The target was a small secreted protein from Methylocucumis oryzae, or possibly one domain of it, and the binder was a nanobody of 122 residues.

Target sequence: MTMKSLFAFLTLLFSINFAYAVGEPMNENFTDLINAATQSVELGKQGNSEGFLTSVDAALDVVKEQKMKGDSPKLQRVSTKLKNAKKLGKEGKLSEATVAVEEALAVIK

Starting nanobody: QVQLVESGGGSVQAGGSLRLSCAASGSTFSVYSIGWYRQAPGKQRELVAAISSNGRTKYADFVKGRFTISRDNAKNTVYLQMNSLKPEDTAVYYCKASLGPIDLDGVLFDYWGQGTQVTVSS

Folding the sequences together gives this model.
Amino acid sequence: MTMKSLFAFLTLLFSINFAYAVGEPMNENFTDLINAATQSVELGKQGNSEGFLTSVDAALDVVKEQKMKGDSPKLQRVSTKLKNAKKLGKEGKLSEATVAVEEALAVIK
Amino acid sequence: QVQLVESGGGSVQAGGSLRLSCAASGSTFSVYSIGWYRQAPGKQRELVAAISSNGRTKYADFVKGRFTISRDNAKNTVYLQMNSLKPEDTAVYYCKASLGPIDLDGVLFDYWGQGTQVTVSS
């Protein structure tokens, strides 16, 4: 499985059809959220704690900006899981932190 | 997806100044870290300056206070003000945007511009 195949799969699920089908311009940040979280997972799998935490913080910033435009139970659940991932990463539990980000991605889908 | 376009390059005599611009498309540009890199012929691409989403900056040691990076999120643009230019600053300058560490190569979802040439003659 190449990174192009995984990336294209994630992008297809949310970025293109969602914008056309529902006419929700305020959801422009779903792509950035998915990309930041996916980047966190990849860096976590590589053992890069600093890079993981940097990308988790980017994902949390995207959630914060999206919540300011219109909060939702989905965004709140994603936020909670990303905050838990950050805590675990800071505690040196990178594998568990990476799983927590994967769970956040599952909520977005 | 972020698309980046650099501008402001050109030819200048040593001691002169140029301001590079990196314009981005995207309503979420504000959450990206942005960096300027340069690549001289036959050399590896190197970080020049970076600015985080919250405005924190860092500079390569060779900059020595001559360059200033800044961002205007309302215009989706990052600037590199280059003063006291030297012939060794001659390079193609690239803008990079990332949702992760700006100085880490090979990361998913890093976006690059096409580059703008800066030429400094003695």

The site was largely helical, spanning Asp32 to Glu65 of the target. It combined acidic residues such as Asp32 and Asp61, the amides Asn35 and Gln39, and nonpolar surface at Ala36, Leu43, Ala58 and Val62. The starting nanobody, the first incumbent, met it mainly through CDR1 and CDR3. Numbering runs sequentially along each chain and follows no antibody scheme. All structures and binding effects described here were computed, not measured.

## Variant 1: S98R, G100R, L108Y

In CDR3, Ser98 and Gly100 grazed the target's Gln39, the glycine also brushing Thr54 and Ser55, while Leu108 rested on target Glu42. The binder bearing S98R, G100R and L108Y was predicted to underperform the incumbent. No reliable binding pose emerged. Two long arginines may have crowded the interface, although no single mutation could be blamed.

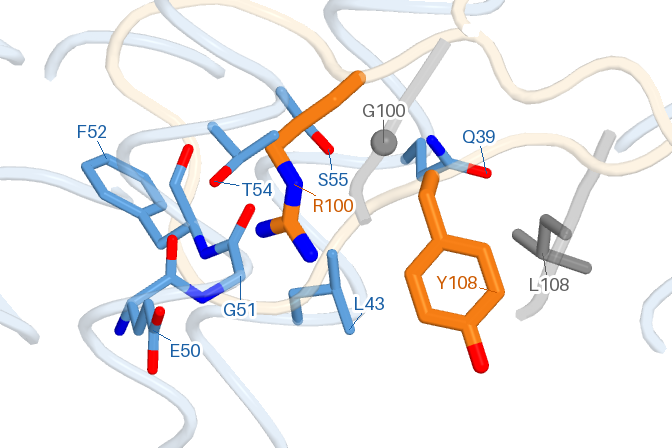
L108Y and G100R, laid onto the earlier pose near target Gln39, Leu43, Thr54 and Ser55, with old side chains gray, new ones orange and target residues blue. Each close-up shows one of several predicted models, with close polar atoms joined by dashes; only those that persist from model to model count as bonds in the text.

## Variant 2: S53R

Ser53 of CDR2 only just reached the target's Asp61. S53R was expected to improve binding, and the variant became the incumbent. The arginine formed a salt bridge with Asp61 and lay against target Asp57 and Ala58. Its length and positive charge probably suited an acidic patch that serine was too short to engage fully.

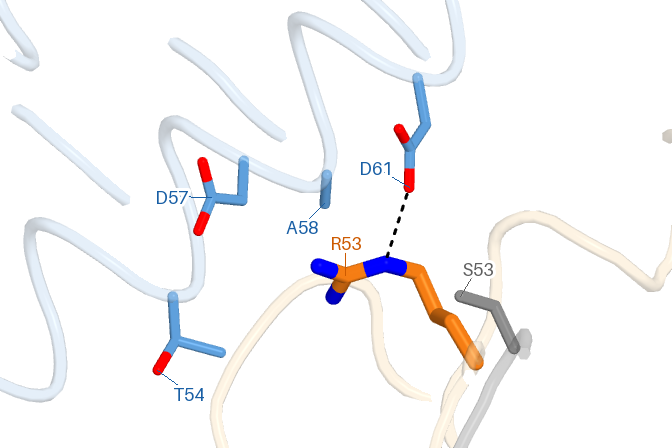
S53R beside target Thr54, Asp57, Ala58 and Asp61.

## Variant 3: S27I

Ser27 of CDR1 formed a hydrogen bond with the target's Asp32. The S27I substitution was about neutral for predicted affinity and was not kept. Isoleucine only skimmed Asp32, and binder Pro101 lost its packing against target Gly51, but binder Thr28 gained hydrogen bonds to target Asn29 and Asp32. The gains and losses plausibly cancelled.

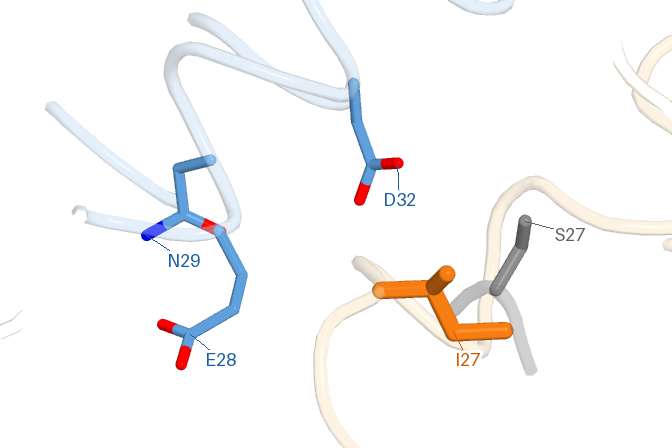
S27I near target Glu28, Asn29 and Asp32.

## Variant 4: D110S

Asp110 of CDR3 had no consistent contact with the target. The modelled interaction of the D110S variant kept roughly the strength of the incumbent, which stayed in place. Serine found no partner either, suggesting that the charge here mattered little.

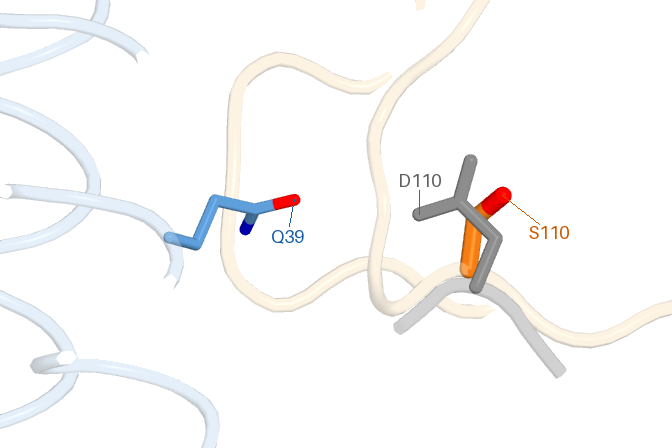
D110S with target Gln39.

## Variant 5: V107G

Val107 of CDR3 leaned against the target's Gln39. The binder bearing V107G was predicted to perform like the incumbent and was set aside. Glycine retained only a glancing contact, while binder Thr28 gained hydrogen bonds to target Asn29 and Asp32. Either the valine contributed little or these distant bonds offset its loss.

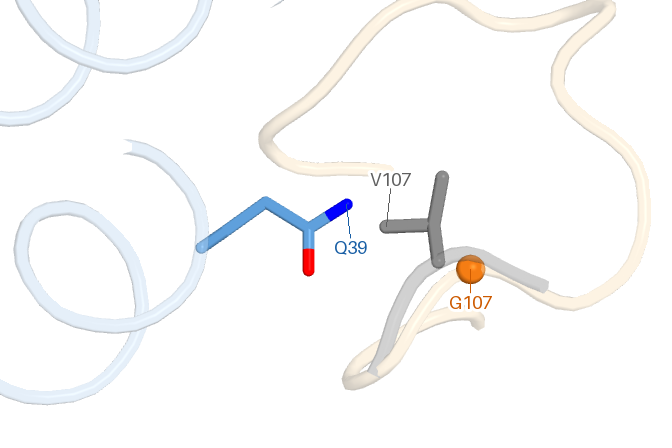
V107G beside target Gln39.

## Variant 6: Y32R, S98G, G100A

Tyr32 of CDR1 hydrogen-bonded to the target's Asp32. In CDR3, Ser98 had no lasting contact, and Gly100 grazed target Gln39, Thr54 and Ser55. Together, Y32R, S98G and G100A were expected to weaken binding greatly, and the complex could not be modelled with confidence. Arginine can pair with aspartate, but losing the aromatic ring or altering the flexibility of CDR3 may have outweighed any such attraction.

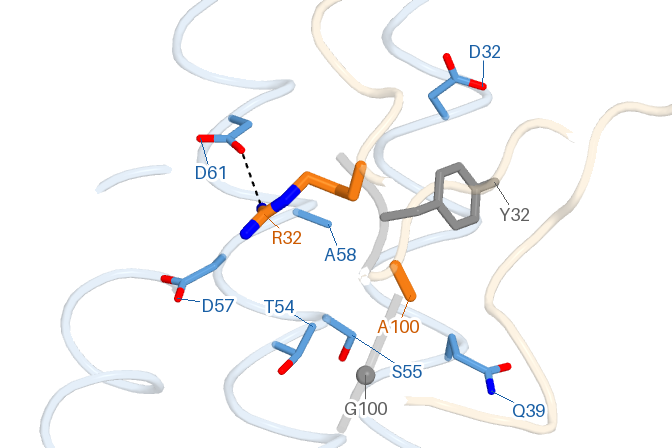
Y32R and G100A with target residues including Asp32, Gln39, Ser55 and Asp61.

## Variant 7: R53T, G106N, L108I

Binder Arg53 held the salt bridge to target Asp61. In CDR3, Gly106 had no regular partner and Leu108 lay against target Glu42. The R53T, G106N and L108I substitutions reduced predicted affinity and left the pose uncertain. Threonine cannot form a salt bridge, which offered the simplest explanation, though the CDR3 mutations may have contributed.

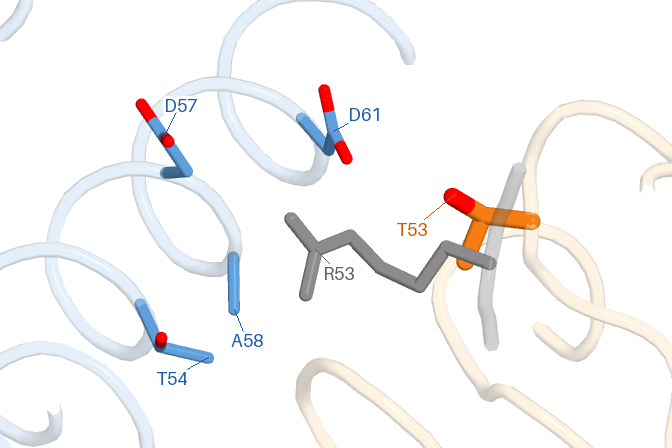
R53T beside target Thr54, Asp57, Ala58 and Asp61.

## Variant 8: L104Y

Leu104 of CDR3 made a nonpolar contact with the target's Leu43. The computed interaction of the L104Y variant about matched the incumbent's, and leucine stayed. Tyrosine preserved the contact and added a hydrogen bond to target Gln46. Such a bond may yield little when it merely replaces bonds to water.

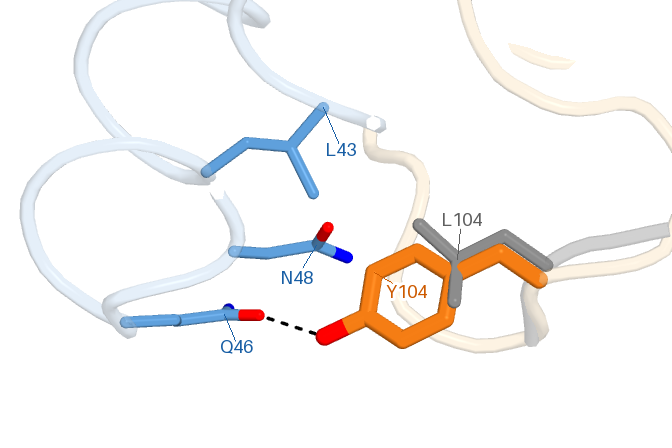
L104Y near target Leu43, Gln46 and Asn48.

## Variant 9: S27I, S30L, P101A

In CDR1, Ser27 and Ser30 hydrogen-bonded to target Asp32 and Glu65, respectively, while Pro101 of CDR3 sat against target Gly51 and Thr54. The binder bearing S27I, S30L and P101A was predicted to outperform the incumbent, and all three mutations were carried forward.

Leu30 lay along target Asp61 and Glu65, Ile27 skimmed target Asp32, and Ala101 made no persistent contact. Binder Thr28 now nestled against Asp32, bonding to it through backbone and side chain. Since S27I alone had been neutral, the gain probably required the leucine's broader contact, the removal of proline's backbone constraint, or both.

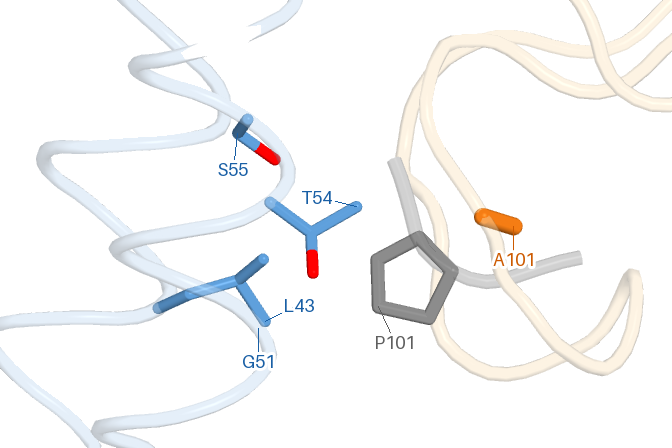
P101A with target Leu43, Gly51, Thr54 and Ser55.

## Variant 10: L108I, Y111D

Leu108 of CDR3 now touched target Gln39 and Glu42 and made a backbone hydrogen bond to the former, while Tyr111 brushed target Asn35. L108I with Y111D was expected to weaken binding sharply. No dependable pose was found. Branching close to the backbone may have disturbed the bond to Gln39, or the new carboxylate may have been unwelcome near an acidic surface.

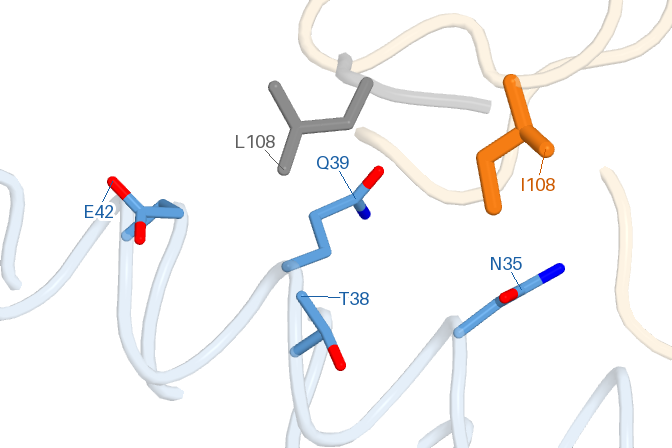
L108I, overlaid on the earlier pose near target Asn35, Thr38, Gln39 and Glu42.

## Variant 11: V31K

Val31 of CDR1 fitted against the target's Ala58, Asp61 and Val62. The V31K substitution greatly reduced predicted affinity, and the binder could not be placed reliably. Despite the nearby aspartate, this spot was probably too confined and nonpolar for a long, charged side chain.

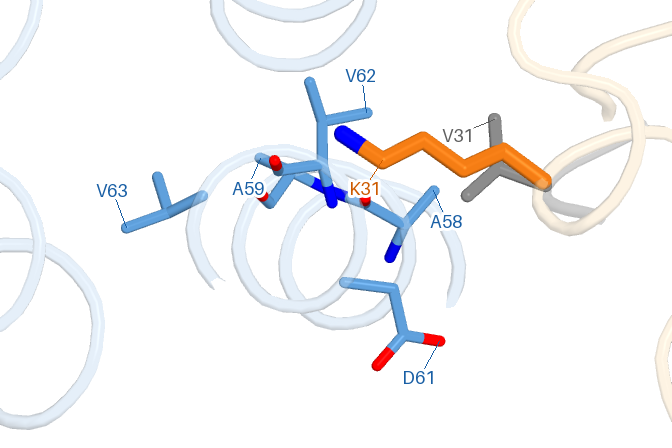
V31K, overlaid on the earlier pose near target Ala58, Asp61 and Val62.

## Variant 12: G106Q

Gly106 of CDR3 made fleeting contact with the target's Leu43. The interaction of the G106Q variant was computed to be about as strong as the incumbent's, so glycine remained. Glutamine settled against Leu43, but the cost of ordering a flexible polar side chain may have absorbed the benefit.

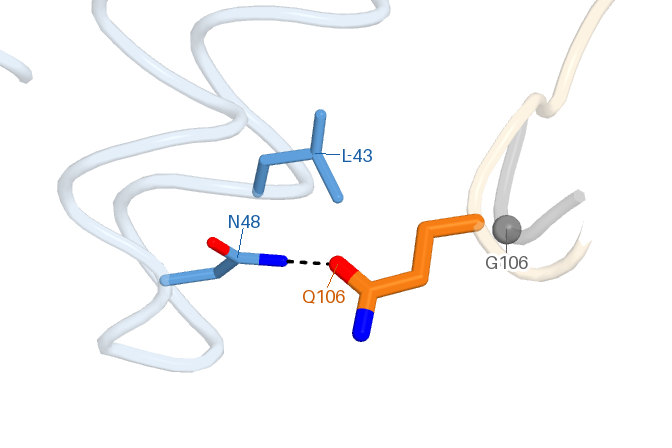
G106Q beside target Leu43 and Asn48.

## Variant 13: G100P

Gly100 of CDR3 only grazed the target's Thr54. The binder bearing G100P was predicted to fall far short of the incumbent and gave no trustworthy pose. So slight a contact could hardly explain the loss. More likely, the loop needed the close approach or backbone angles that glycine allows.

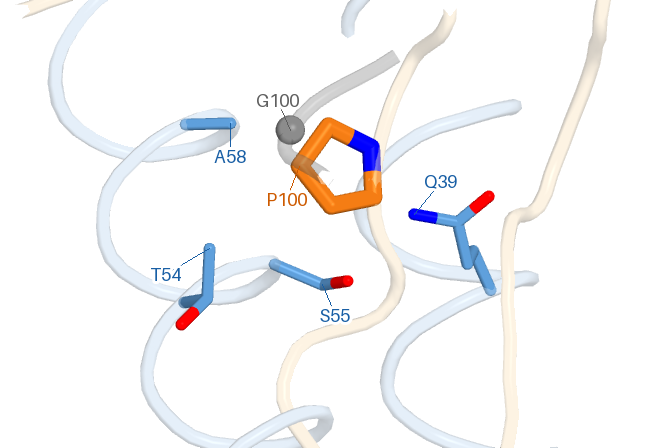
G100P, overlaid on the earlier pose near target Gln39, Thr54, Ser55 and Ala58.

## Variant 14: V31I, F109V

Binder Val31 met target Ala58, Asp61 and Val62, and Phe109 of CDR3 covered target Asn35, Thr38 and Gln39. V31I with F109V was expected to weaken binding severely.

Ile31 traded target Asp61 for Asp32, and Val109 reached only Asn35. Binder Leu99 also lost its contact with target Ala36 and its backbone hydrogen bond to Gln39, while binder Leu108 left target Glu42. Added bulk in one loop, lost bulk in the other, or both apparently unsettled CDR3.

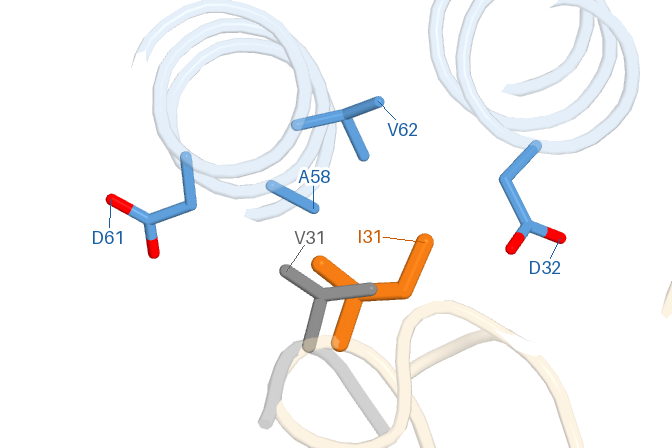
V31I among target Asp32, Ala58, Asp61 and Val62.

## Variant 15: Y32F, L99K, G100R

Binder Tyr32 bonded to target Asp32, and Gly100 skimmed target Thr54. Leu99 of CDR3 rested on target Asn35 and Ala36, with a backbone hydrogen bond to Gln39. The Y32F, L99K and G100R substitutions greatly reduced predicted affinity, leaving no credible pose. They removed a bonding hydroxyl, put a charge at a packing position and enlarged the glycine, any of which might have been responsible.

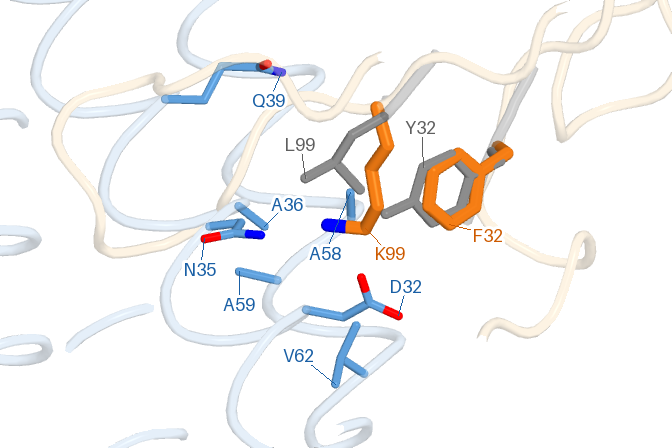
L99K and Y32F, overlaid on the earlier pose near target Asp32, Asn35, Ala36 and Gln39.

## Variant 16: Y32T, R53Y, L99V

Each binder loop was involved: Tyr32 engaged target Asp32, Arg53 paired with target Asp61, and Leu99 covered target Asn35 and Ala36. The modelled interaction of the Y32T, R53Y and L99V variant lost much strength against the incumbent, and its geometry was unresolved. Shortening two contact residues while removing the positive charge probably cost several interactions at once.

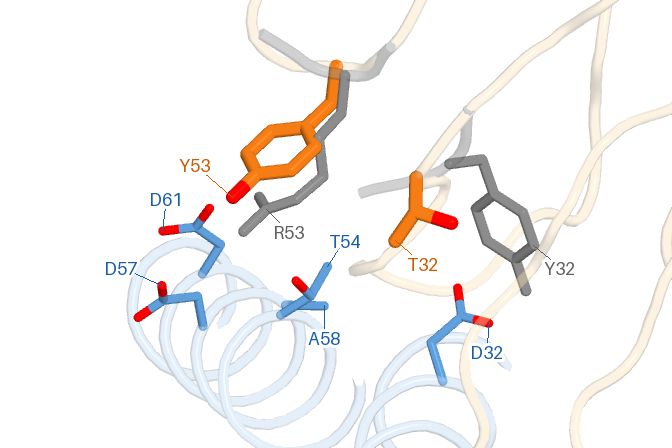
R53Y and Y32T, overlaid on the earlier pose near target Asp32, Asp57, Ala58 and Asp61.

## Variant 17: V31A, D110S

Binder Val31 still sat against target Ala58, Asp61 and Val62, whereas binder Asp110 had no stable contact. The binder bearing V31A and D110S was predicted to outperform the incumbent and replaced it. Ala31 touched only Ala58, and Ser110 remained unengaged.

D110S had been neutral in an earlier background, making V31A the likelier cause. The reduced contacts did not explain the gain, but a smaller residue may have let CDR1 sit more comfortably, consistent with the losses in variants carrying lysine or isoleucine there.

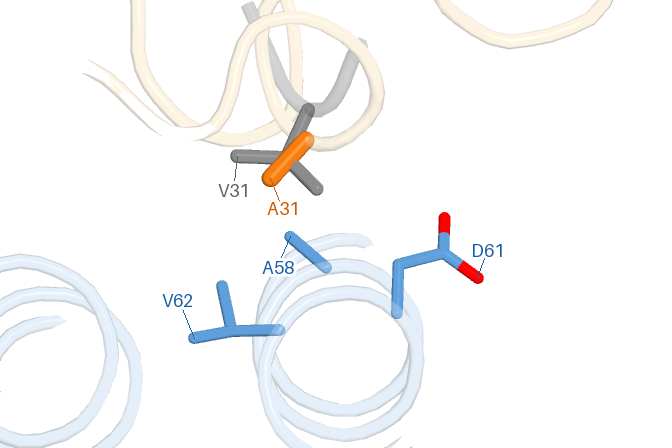
V31A beside target Ala58, Asp61 and Val62.

## Variant 18: V107L, L108Y, F109W

These CDR3 residues gathered around the target's Gln39. Val107 brushed it, Leu108 made a backbone hydrogen bond to it while touching target Glu42, and Phe109 lay across it and target Asn35. V107L, L108Y and F109W together were expected to improve binding and were kept.

Leu107 reached target Leu43, Tyr108 lay against Gln39, and Trp109 covered Asn35 while taking over the backbone bond to Gln39. The larger side chains probably fitted the helix better as a group. L108Y had also appeared in the unsuccessful first variant, so its own contribution remained unknown.

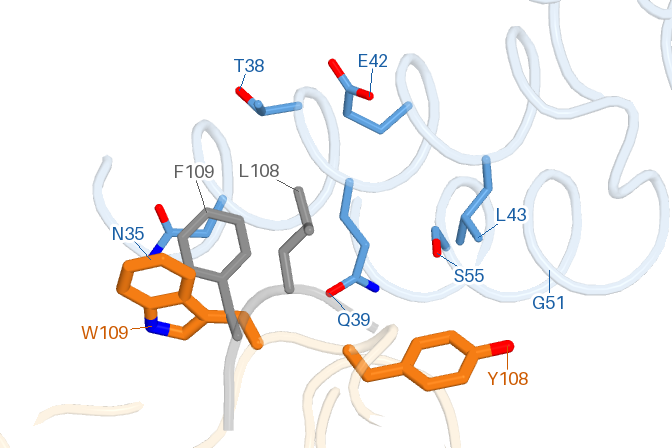
F109W and L108Y near target Asn35, Thr38, Gln39, Glu42 and Leu43.

## The final design

Variant 18 was the best overall, with predicted binding far better than that of the starting nanobody. It carried S27I, S30L, V31A, S53R, P101A, V107L, L108Y, F109W and D110S.

Final sequence: QVQLVESGGGSVQAGGSLRLSCAASGITFLAYSIGWYRQAPGKQRELVAAISRNGRTKYADFVKGRFTISRDNAKNTVYLQMNSLKPEDTAVYYCKASLGAIDLDGLYWSYWGQGTQVTVSS

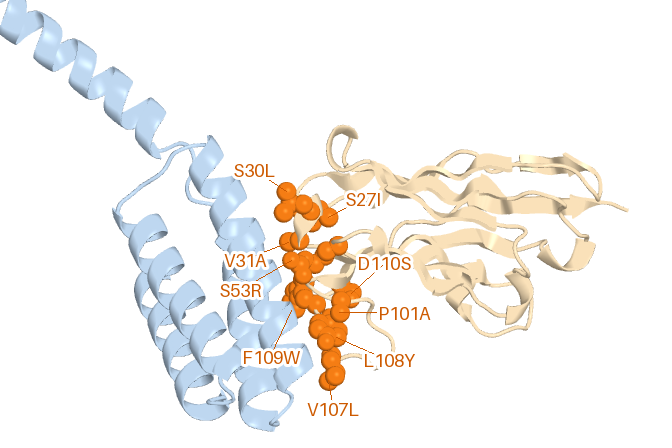
The final complex, with the target pale blue, the binder pale orange and side chains that differ from the start as orange spheres.

## What the target wanted from a binder

On the acidic side of the site, the predictions favored arginine at binder position 53 to pair with target Asp61, and Thr28 and Tyr32 to hydrogen-bond with target Asp32. The best design also placed leucine at position 30 and a small residue, alanine, at 31. In CDR3, they favored Leu99 against target Asn35 and Ala36, glycine at 100, and a leucine followed by two aromatics at 107 to 109. Backbone hydrogen bonds tied this loop to target Gln39.

The clearest things to avoid were lysine at binder position 31 and proline at 100. Every variant that replaced the binder's Tyr32, Arg53, Leu99 or Gly100, shrank Phe109, or carried L108I or Y111D also lost predicted affinity, though mostly alongside other mutations. Added contacts at positions 104 and 106 brought no clear gain, suggesting that fit at the main contacts mattered more than simply touching more of the target.